Client: The target is coenzyme PQQ synthesis protein D (PqqD): MPLSPSSEVVRRPHPLEAAIGDTQVLLDVEQGLYFGLNAVAISIWQRLDQPIRVSDLCGSLKAEYEGEEARIEAEVFAFLAQLEAQNLIDVSG

The starting minibinder is: EPKKEPKKDPNAIFGGSYYGLNFRFSRKEVEKLFYRIKSPKFRSELLSAVIKLDEEAGNYKFAKKVKKLKKKFEKLDALQ

Predicted structure:
């Protein structure tokens, strides 16, 4: 499902999680893969606990972080695409 | 609430963006990856996280292997 501003996204419940400092480590048990999320990625990941529209997620990040809004939107979309490619989120809508 | 400035993660293993994955690796890559980590503190913490996660997942044999790897690095670091 291609991502768009109207898409809804939610994290999949299967990865196990551990925090180390400013990094969160995820283990996808089925794939045997470990992922590290930086501080901004953790902020996004936490907001994906419940289904959220991509446009609303971008709005939250624009309110939280300094930077050009178009750049923030592009970075959020790129990260969500990474998560989708790794089967870490579900996309609907 | 004051806005935050996003920063590249100094612990990124594969070069970082402001928003994204710091790293991605498989169990087969664990030993090779950790020799590339420059910070002994971060390496030790990441090894502990891998152990914790694999024990939680029931992968006790692999967790034991990682515990041995962690002890190897502790000995190497003590030679400094």
């Amino acid at each position: 499902m291609p991502l768009s501003p109207s898409s809804e996204v939610v994290r999949r419940p299967h990865p196990l999680e551990a925090a180390i400092g400013d990094t969160q480590v995820l283990l996808d048990v089925e794939q045997g893969l470990y992922f590290g999320l930086n501080a901004v990625a953790i902020s996004i990941w936490q907001r994906l606990d419940q289904p959220i529209r991509v446009s609303d997620l971008c709005g939250s990040l624009k309110a939280e972080y300094e930077g050009e809004e178009a750049r923030i939107e592009a970075e959020v979309f790129a990260f969500l695409a990474q998560l989708e490619a790794q089967n870490l989120i579900d996309v609907s809508g | 609430e004051p806005k935050k400035e996003p920063k590249k993660d100094p612990n990124a293993i594969f070069g970082g963006s402001y928003y994204g994955l710091n790293f991605r690796f498989s169990r087969k890559e664990v030993e090779k990856l950790f020799y590339r980590i420059k910070s002994p503190k971060f390496r030790s913490e990441l090894l502990s996280a891998v152990i914790k996660l694999d024990e939680e997942a029931g992968n006790y044999k692999f967790a034991k292997k990682v515990k041995k790897l962690k002890k190897k690095f502790e000995k190497l670091d003590a030679l400094q």

Consultant: All structures and outcomes here come from comparing computed predictions, and none is measured.

Client: The first trial makes the replacements Y19F, R24G and R27L in the binder. What happens?

Consultant: The variant scores far below the start, which remains our baseline. Binder Tyr19 lies against target Val40, Ile72, Glu75 and Val76, while binder Arg24 and Arg27 touch target Phe35 and Tyr34. The variant cannot be placed reliably, so its contacts are unknown. Glycine may loosen the binder strand that pairs with the target.

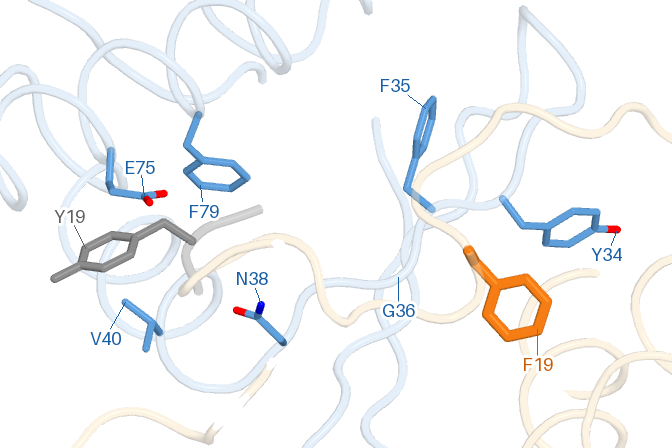
Y19F overlaid on the baseline pose, with the old side chain gray, the new one orange, and target residues including Val40, Glu75 and Phe79 blue. These views use one predicted model apiece and draw its polar contacts as dashes; the description keeps to bonds found in a majority of the models.

Client: What about P6I with D54E?

Consultant: That pair is predicted to improve binding and becomes the baseline. In the binder's opening loop, Ile6 keeps proline's contact with target Tyr65 and also reaches Val40, a good match for a branched hydrocarbon. In the second helix, Glu54 hydrogen-bonds to target Tyr34 as aspartate did. Binder Arg27 trades its packing against Tyr34 for a hydrogen bond to the target's Val29 backbone. Either replacement could be responsible.

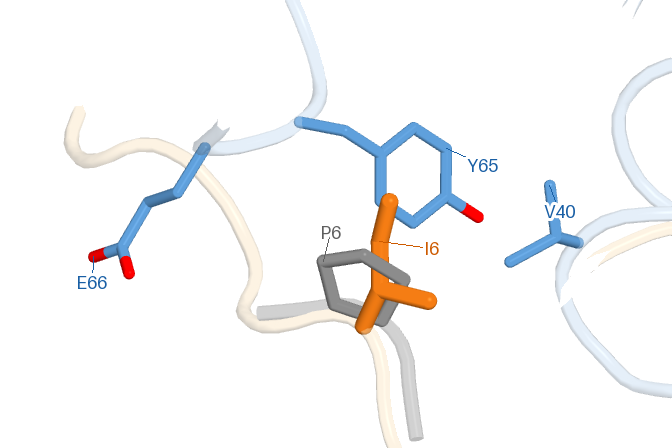
P6I beside target Val40, Tyr65 and Glu66.

Client: How do G20M and A49F fare?

Consultant: They come out far behind. Both original residues only graze the target. Met20 lies against target Val40, Ala41, Ile44, Glu75, Val76 and Phe79 and bonds to the Asn38 backbone, while Phe49 meets target Ala18 and Ile20. However, binder Tyr19 loses target Val40, Leu21 loses target Phe35, and Ser17 loses its bond to Asn38. The added bulk may displace a loop that already fits.

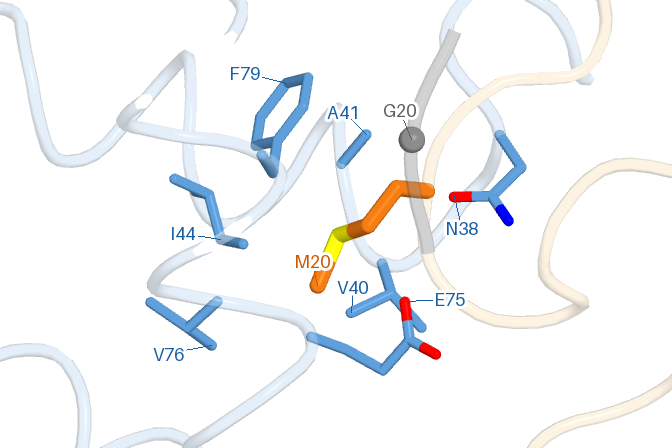
G20M among target Asn38, Val40, Ile44 and Phe79.

Client: And K3R, K4R and L53F together?

Consultant: The modelled interaction gets weaker. Arg3 loses lysine's hydrogen bond to the target's Lys62 backbone and its contact with Ala63. Arg4 preserves the salt bridge to target Glu64, and Phe53 touches the same residues as leucine, although binder Glu54 stops resting against target Tyr34. Conserving charge and hydrophobicity may not conserve fit.

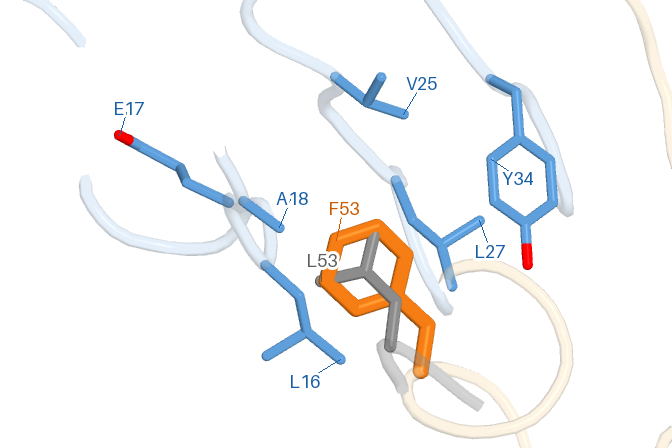
L53F with target Leu16, Val25, Leu27 and Tyr34.

Client: What do E54Q and E56G do?

Consultant: They are predicted to impair binding severely, leaving no dependable pose. Binder Glu54 bonds to target Tyr34 in the baseline, whereas Glu56 only brushes target Leu16. Neutral glutamine may accept that hydrogen bond less well, and flexible glycine may destabilize the helix.

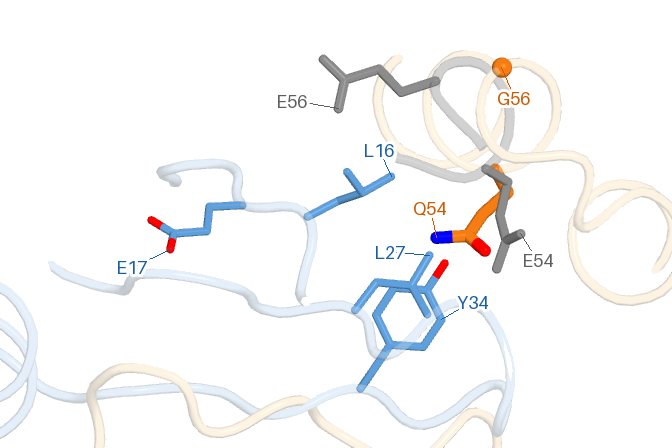
E54Q and E56G overlaid on the baseline pose, near target Leu16 and Tyr34.

Client: Suppose the replacements are I6Y, D9S and R27K.

Consultant: That design scores far below the baseline. It alters Ile6, which sits against target Val40 and Tyr65; Asp9, against target Asn38; and Arg27, which bonds to the target backbone at Val29 and Gly32. The new arrangement is uncertain, but tyrosine could be too bulky, and lysine may not reproduce arginine's hydrogen bonding.

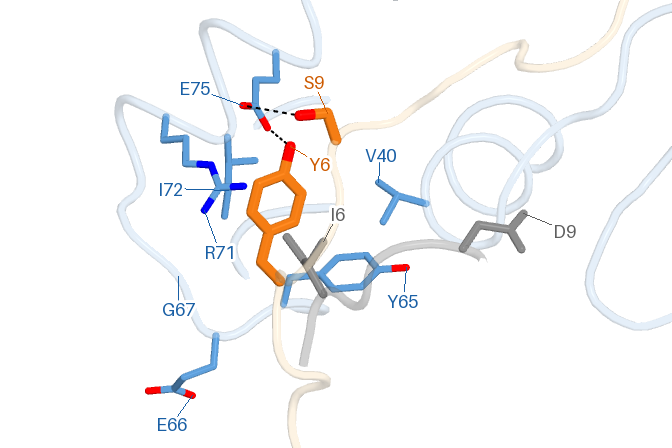
I6Y and D9S with target Val40, Tyr65 and Arg71.

Client: How does K4G with E56P compare?

Consultant: It is predicted to bind much more weakly, with no trustworthy placement. Binder Lys4 pairs with the backbone of target Glu64 and Glu66 and forms a salt bridge to Glu64. Glycine removes the positive charge suited to this acidic patch. Proline, which lacks a backbone amide hydrogen, may also disrupt the second helix.

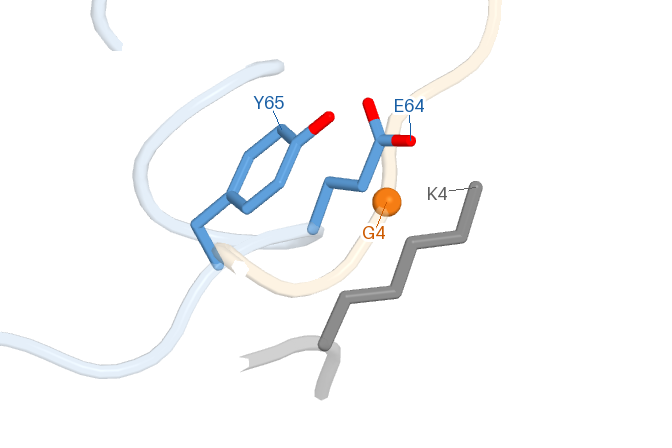
K4G overlaid on the baseline pose beside target Glu64 and Tyr65.

Client: What follows from L21A and F23N?

Consultant: The modelled interaction gets far weaker. Binder Leu21 normally touches target Phe35 and Phe79, and binder Phe23 covers target Thr23, Phe35 and Gly36. The variant's contacts cannot be read with confidence, but small alanine and polar asparagine would plausibly leave this largely nonpolar surface poorly covered.

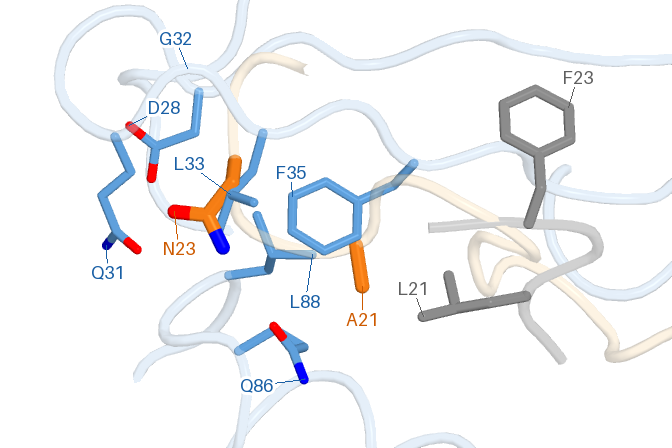
L21A and F23N overlaid on the baseline pose, with target Leu33, Phe35 and Gln86.

Client: And Y18I, G20L and F23L?

Consultant: These come out behind in the prediction. Leu23 keeps the backbone bond to target Gly36 but loses the ring's packing, and binder Phe14 now contacts target Thr23 and Gly36. Ile18 loses the backbone bond to target Asn38, binder Asn22 loses its own to Gly36, and Leu20 adds little contact. Hydrophobicity alone may be insufficient at position 23.

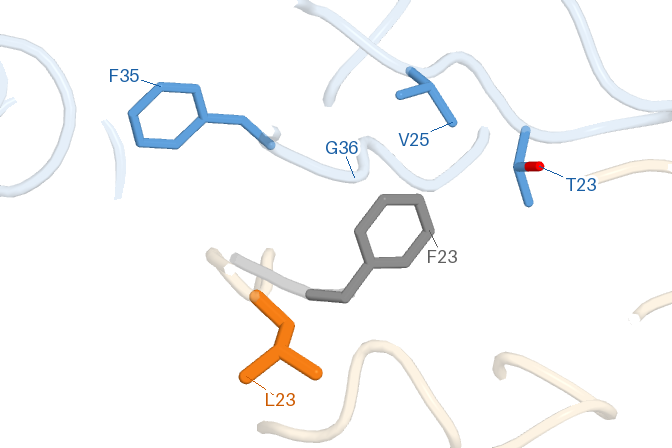
F23L beside target Thr23, Phe35 and Gly36.

Client: What is the result for K3R with L53Y?

Consultant: It scores far below the baseline, and its position on the target is unresolved. Binder Leu53 nestles among target Leu16, Glu17, Ala18, Val25, Leu27 and Tyr34, a mostly nonpolar patch that may resist a larger ring with a hydroxyl. Both aromatic replacements here come with K3R, though, so the cause stays open.

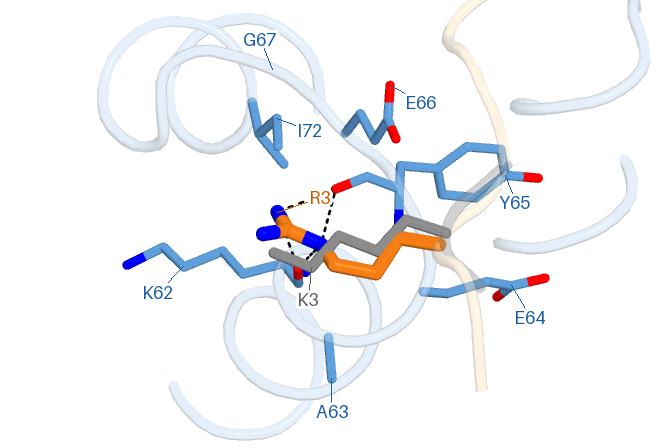
K3R with target Lys62, Glu64, Tyr65 and Glu66.

Client: How about G20H and E54L?

Consultant: They are predicted to impair binding greatly, and no reliable complex emerges. Leucine's side chain cannot make Glu54's hydrogen bond to target Tyr34. Histidine may crowd the loop where binder Gly20 skims target Asn38, Ala41 and Phe79, consistent with the methionine and leucine trials there.

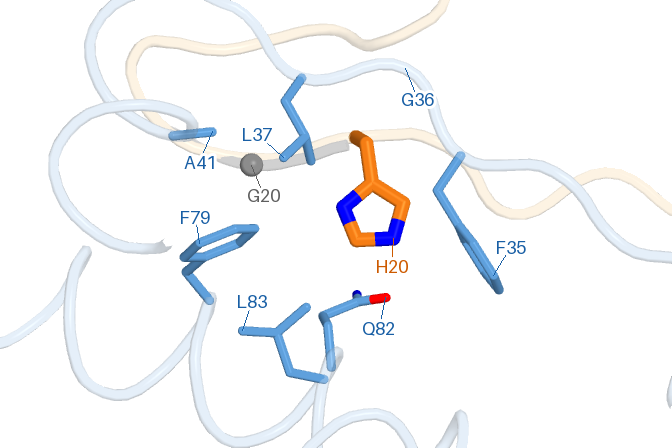
G20H near target Leu37, Ala41, Phe79 and Gln82.

Client: What happens with S26Y and R27F?

Consultant: The pair comes out far behind. Binder Ser26 lightly touches target Gly32 and Leu33, and Arg27 donates a hydrogen bond to the target's Val29 backbone, which a phenyl ring cannot do. Adjacent rings might also crowd the end of the binder strand, but the pose is too uncertain to tell.

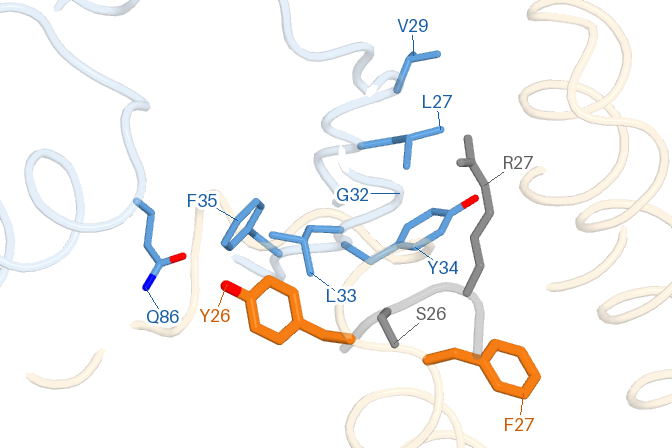
S26Y and R27F overlaid on the baseline pose, near target Val29, Gly32 and Leu33.

Client: And E1K with R24I?

Consultant: This variant is predicted to bind more tightly, so both replacements enter the baseline. Binder position 1 has no steady contact before or after. Arg24 touches target Leu33, Phe35 and Gln86; Ile24 keeps the latter two but gives up a hydrogen bond to Gln86. The contacts do not explain the gain, although isoleucine's preference for strands might contribute.

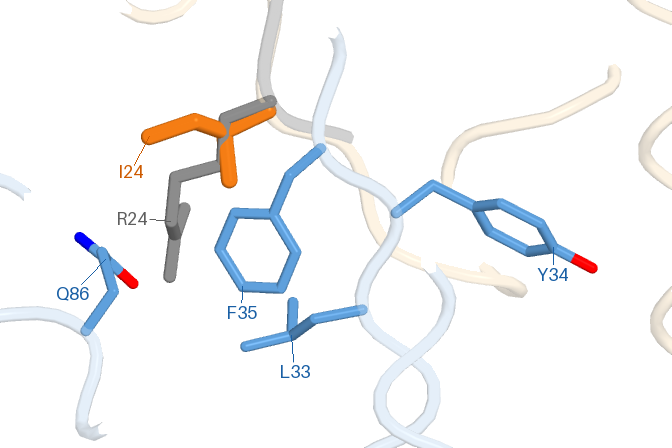
R24I beside target Leu33, Phe35 and Gln86.

Client: Where do F25I and A49T land?

Consultant: They score below the new baseline. Ile25 retains the backbone pairing with target Tyr34 but loses phenylalanine's packing against it. Thr49 makes firmer contact with target Ile20 and Val25, while binder Leu46 and Leu53 both lose Val25. Either the missing ring or a shifted helix could account for the decline.

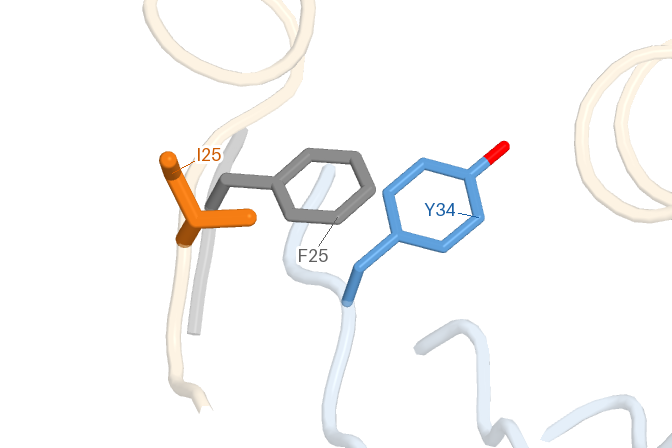
F25I next to target Tyr34.

Client: What does K3R do alongside A57L?

Consultant: The modelled interaction gets weaker. This time Arg3 keeps lysine's contacts and adds a bond to the target's Tyr65 backbone. Leu57 touches target Val29 as alanine does, but binder Arg27 loses its bond to Val29, and Leu53 loses target Val25. That suggests the larger residue at 57 may disturb its neighbors.

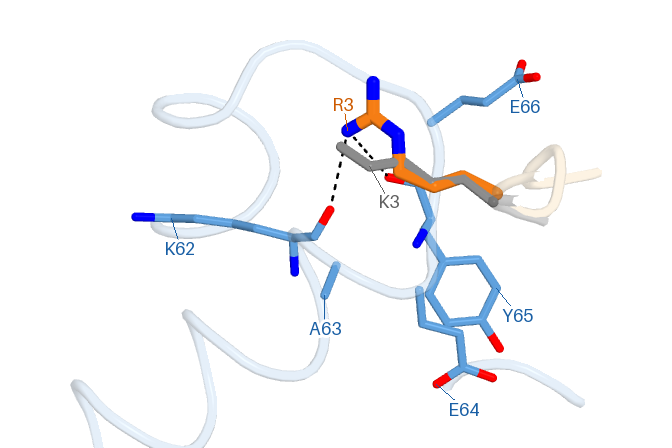
K3R alongside target Lys62 through Glu66.

Client: How do Y18H and F42Y compare?

Consultant: They score about level with the baseline, which stays as it is. His18 preserves the bond to target Asn38, understandably, since it uses the binder's backbone. Tyr42 rests against target Ile20 just as phenylalanine does, so the added hydroxyl appears tolerated.

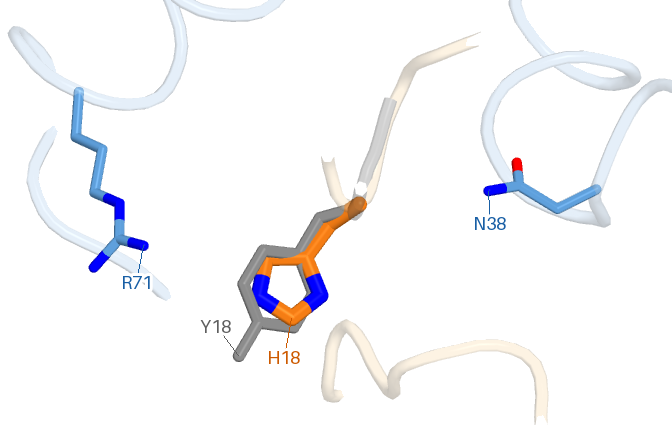
Y18H near target Asn38 and Arg71.

Client: What about E5K, Y18D and E29N?

Consultant: Predicted binding is essentially unchanged, and none is carried forward. Lys5 settles against target Glu66, which glutamate only brushes, and Asp18 keeps the backbone bond to target Asn38. Binder position 29 makes no steady contact either way, while Val50 loses a backbone bond to target Tyr34. Small gains and losses may cancel.

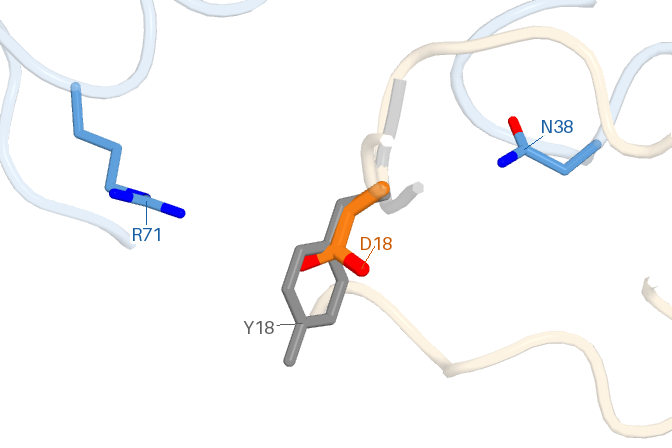
Y18D with target Asn38 and Arg71.

Client: And the combination of F23H, R27Y and L46Y?

Consultant: It comes out far behind. His23 holds the backbone bond to target Gly36 but loses phenylalanine's packing, perhaps because its ring is smaller and more polar. Tyr27 loses arginine's bonds to target Val29 and Gly32. Tyr46 still meets target Ile20 and Val25, though neighboring binder Glu45 loses Ile20. The clearest losses lie in and just after the strand.

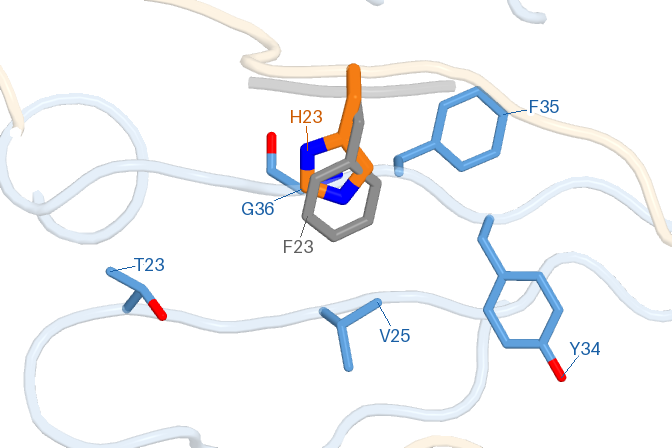
F23H among target Thr23, Tyr34, Phe35 and Gly36.

Client: What do Y18D, L33F and E56A give?

Consultant: They come out ahead in the prediction and join the baseline. Asp18 keeps the bond to target Asn38 and adds a salt bridge to Arg71. Nearby, binder Ser17 gains a hydrogen bond to target Glu75, and Gly20 pairs with the Asn38 backbone. Binder Phe33, like leucine, has no steady target contact, and Ala56 only grazes target Leu16, so they may act through the binder's fold. Y18D shows neither that bridge nor a gain in its earlier combination, so it cannot take sole credit.

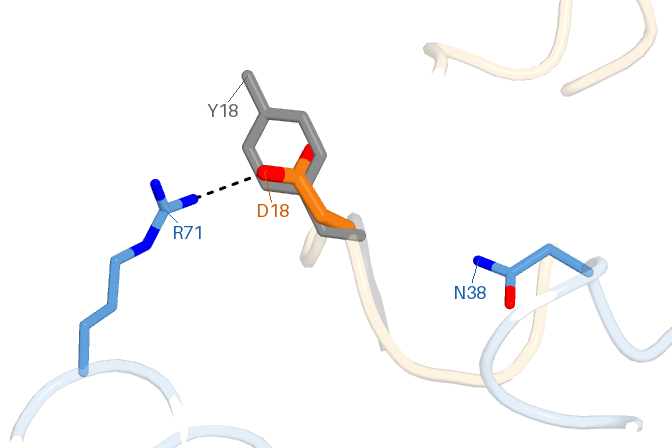
Y18D beside target Asn38 and Arg71.

Client: Which design is best overall?

Consultant: That one, which scores far above the start and has a confidently predicted interface. It carries E1K, P6I, Y18D, R24I, L33F, D54E and E56A: KPKKEIKKDPNAIFGGSDYGLNFIFSRKEVEKFFYRIKSPKFRSELLSAVIKLEEAAGNYKFAKKVKKLKKKFEKLDALQ

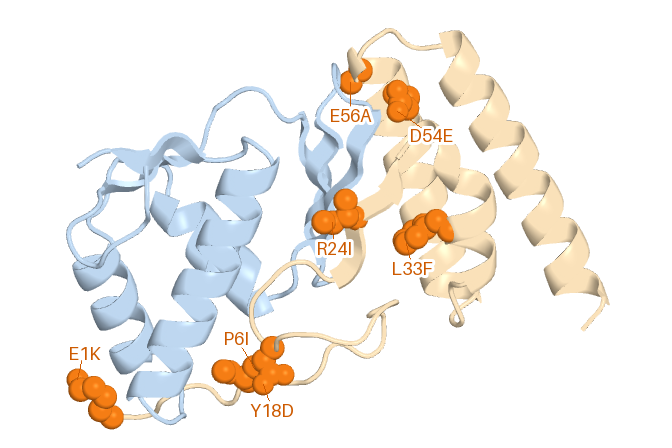
The whole final complex, with the target pale blue, the binder pale orange, and side chains that differ from the start as orange spheres.

Client: What does this target want from a binder?

Consultant: The predictions favor a binder strand, Asn22 to Phe25, paired with the backbone of target Gly36 and Tyr34. It carries phenylalanines at 23 and 25 and isoleucine at 24, flanked by hydrophobic Leu21 and hydrogen-bonding Arg27. The second helix lays Phe42, Leu46 and Leu53 over target Ile20, Val25 and Leu27, with an acidic residue at 54 for target Tyr34 and small alanines at 49 and 57.

In the binder's loop, they favor lysines at 3 and 4 beside target Glu64 and Glu66, Ile6 and Tyr19 against target Val40, and glycine at 20. Position 18 is more tolerant, and aspartate there can reach target Arg71.

Every trial combines replacements, so individual preferences remain inferences. With that limit, the predictions argue against bulk at 20, 49, 53 or 57, glycine or proline within the strand or second helix, and giving up the phenyl rings at 23 and 25, the arginine at 27 or the carboxylate at 54.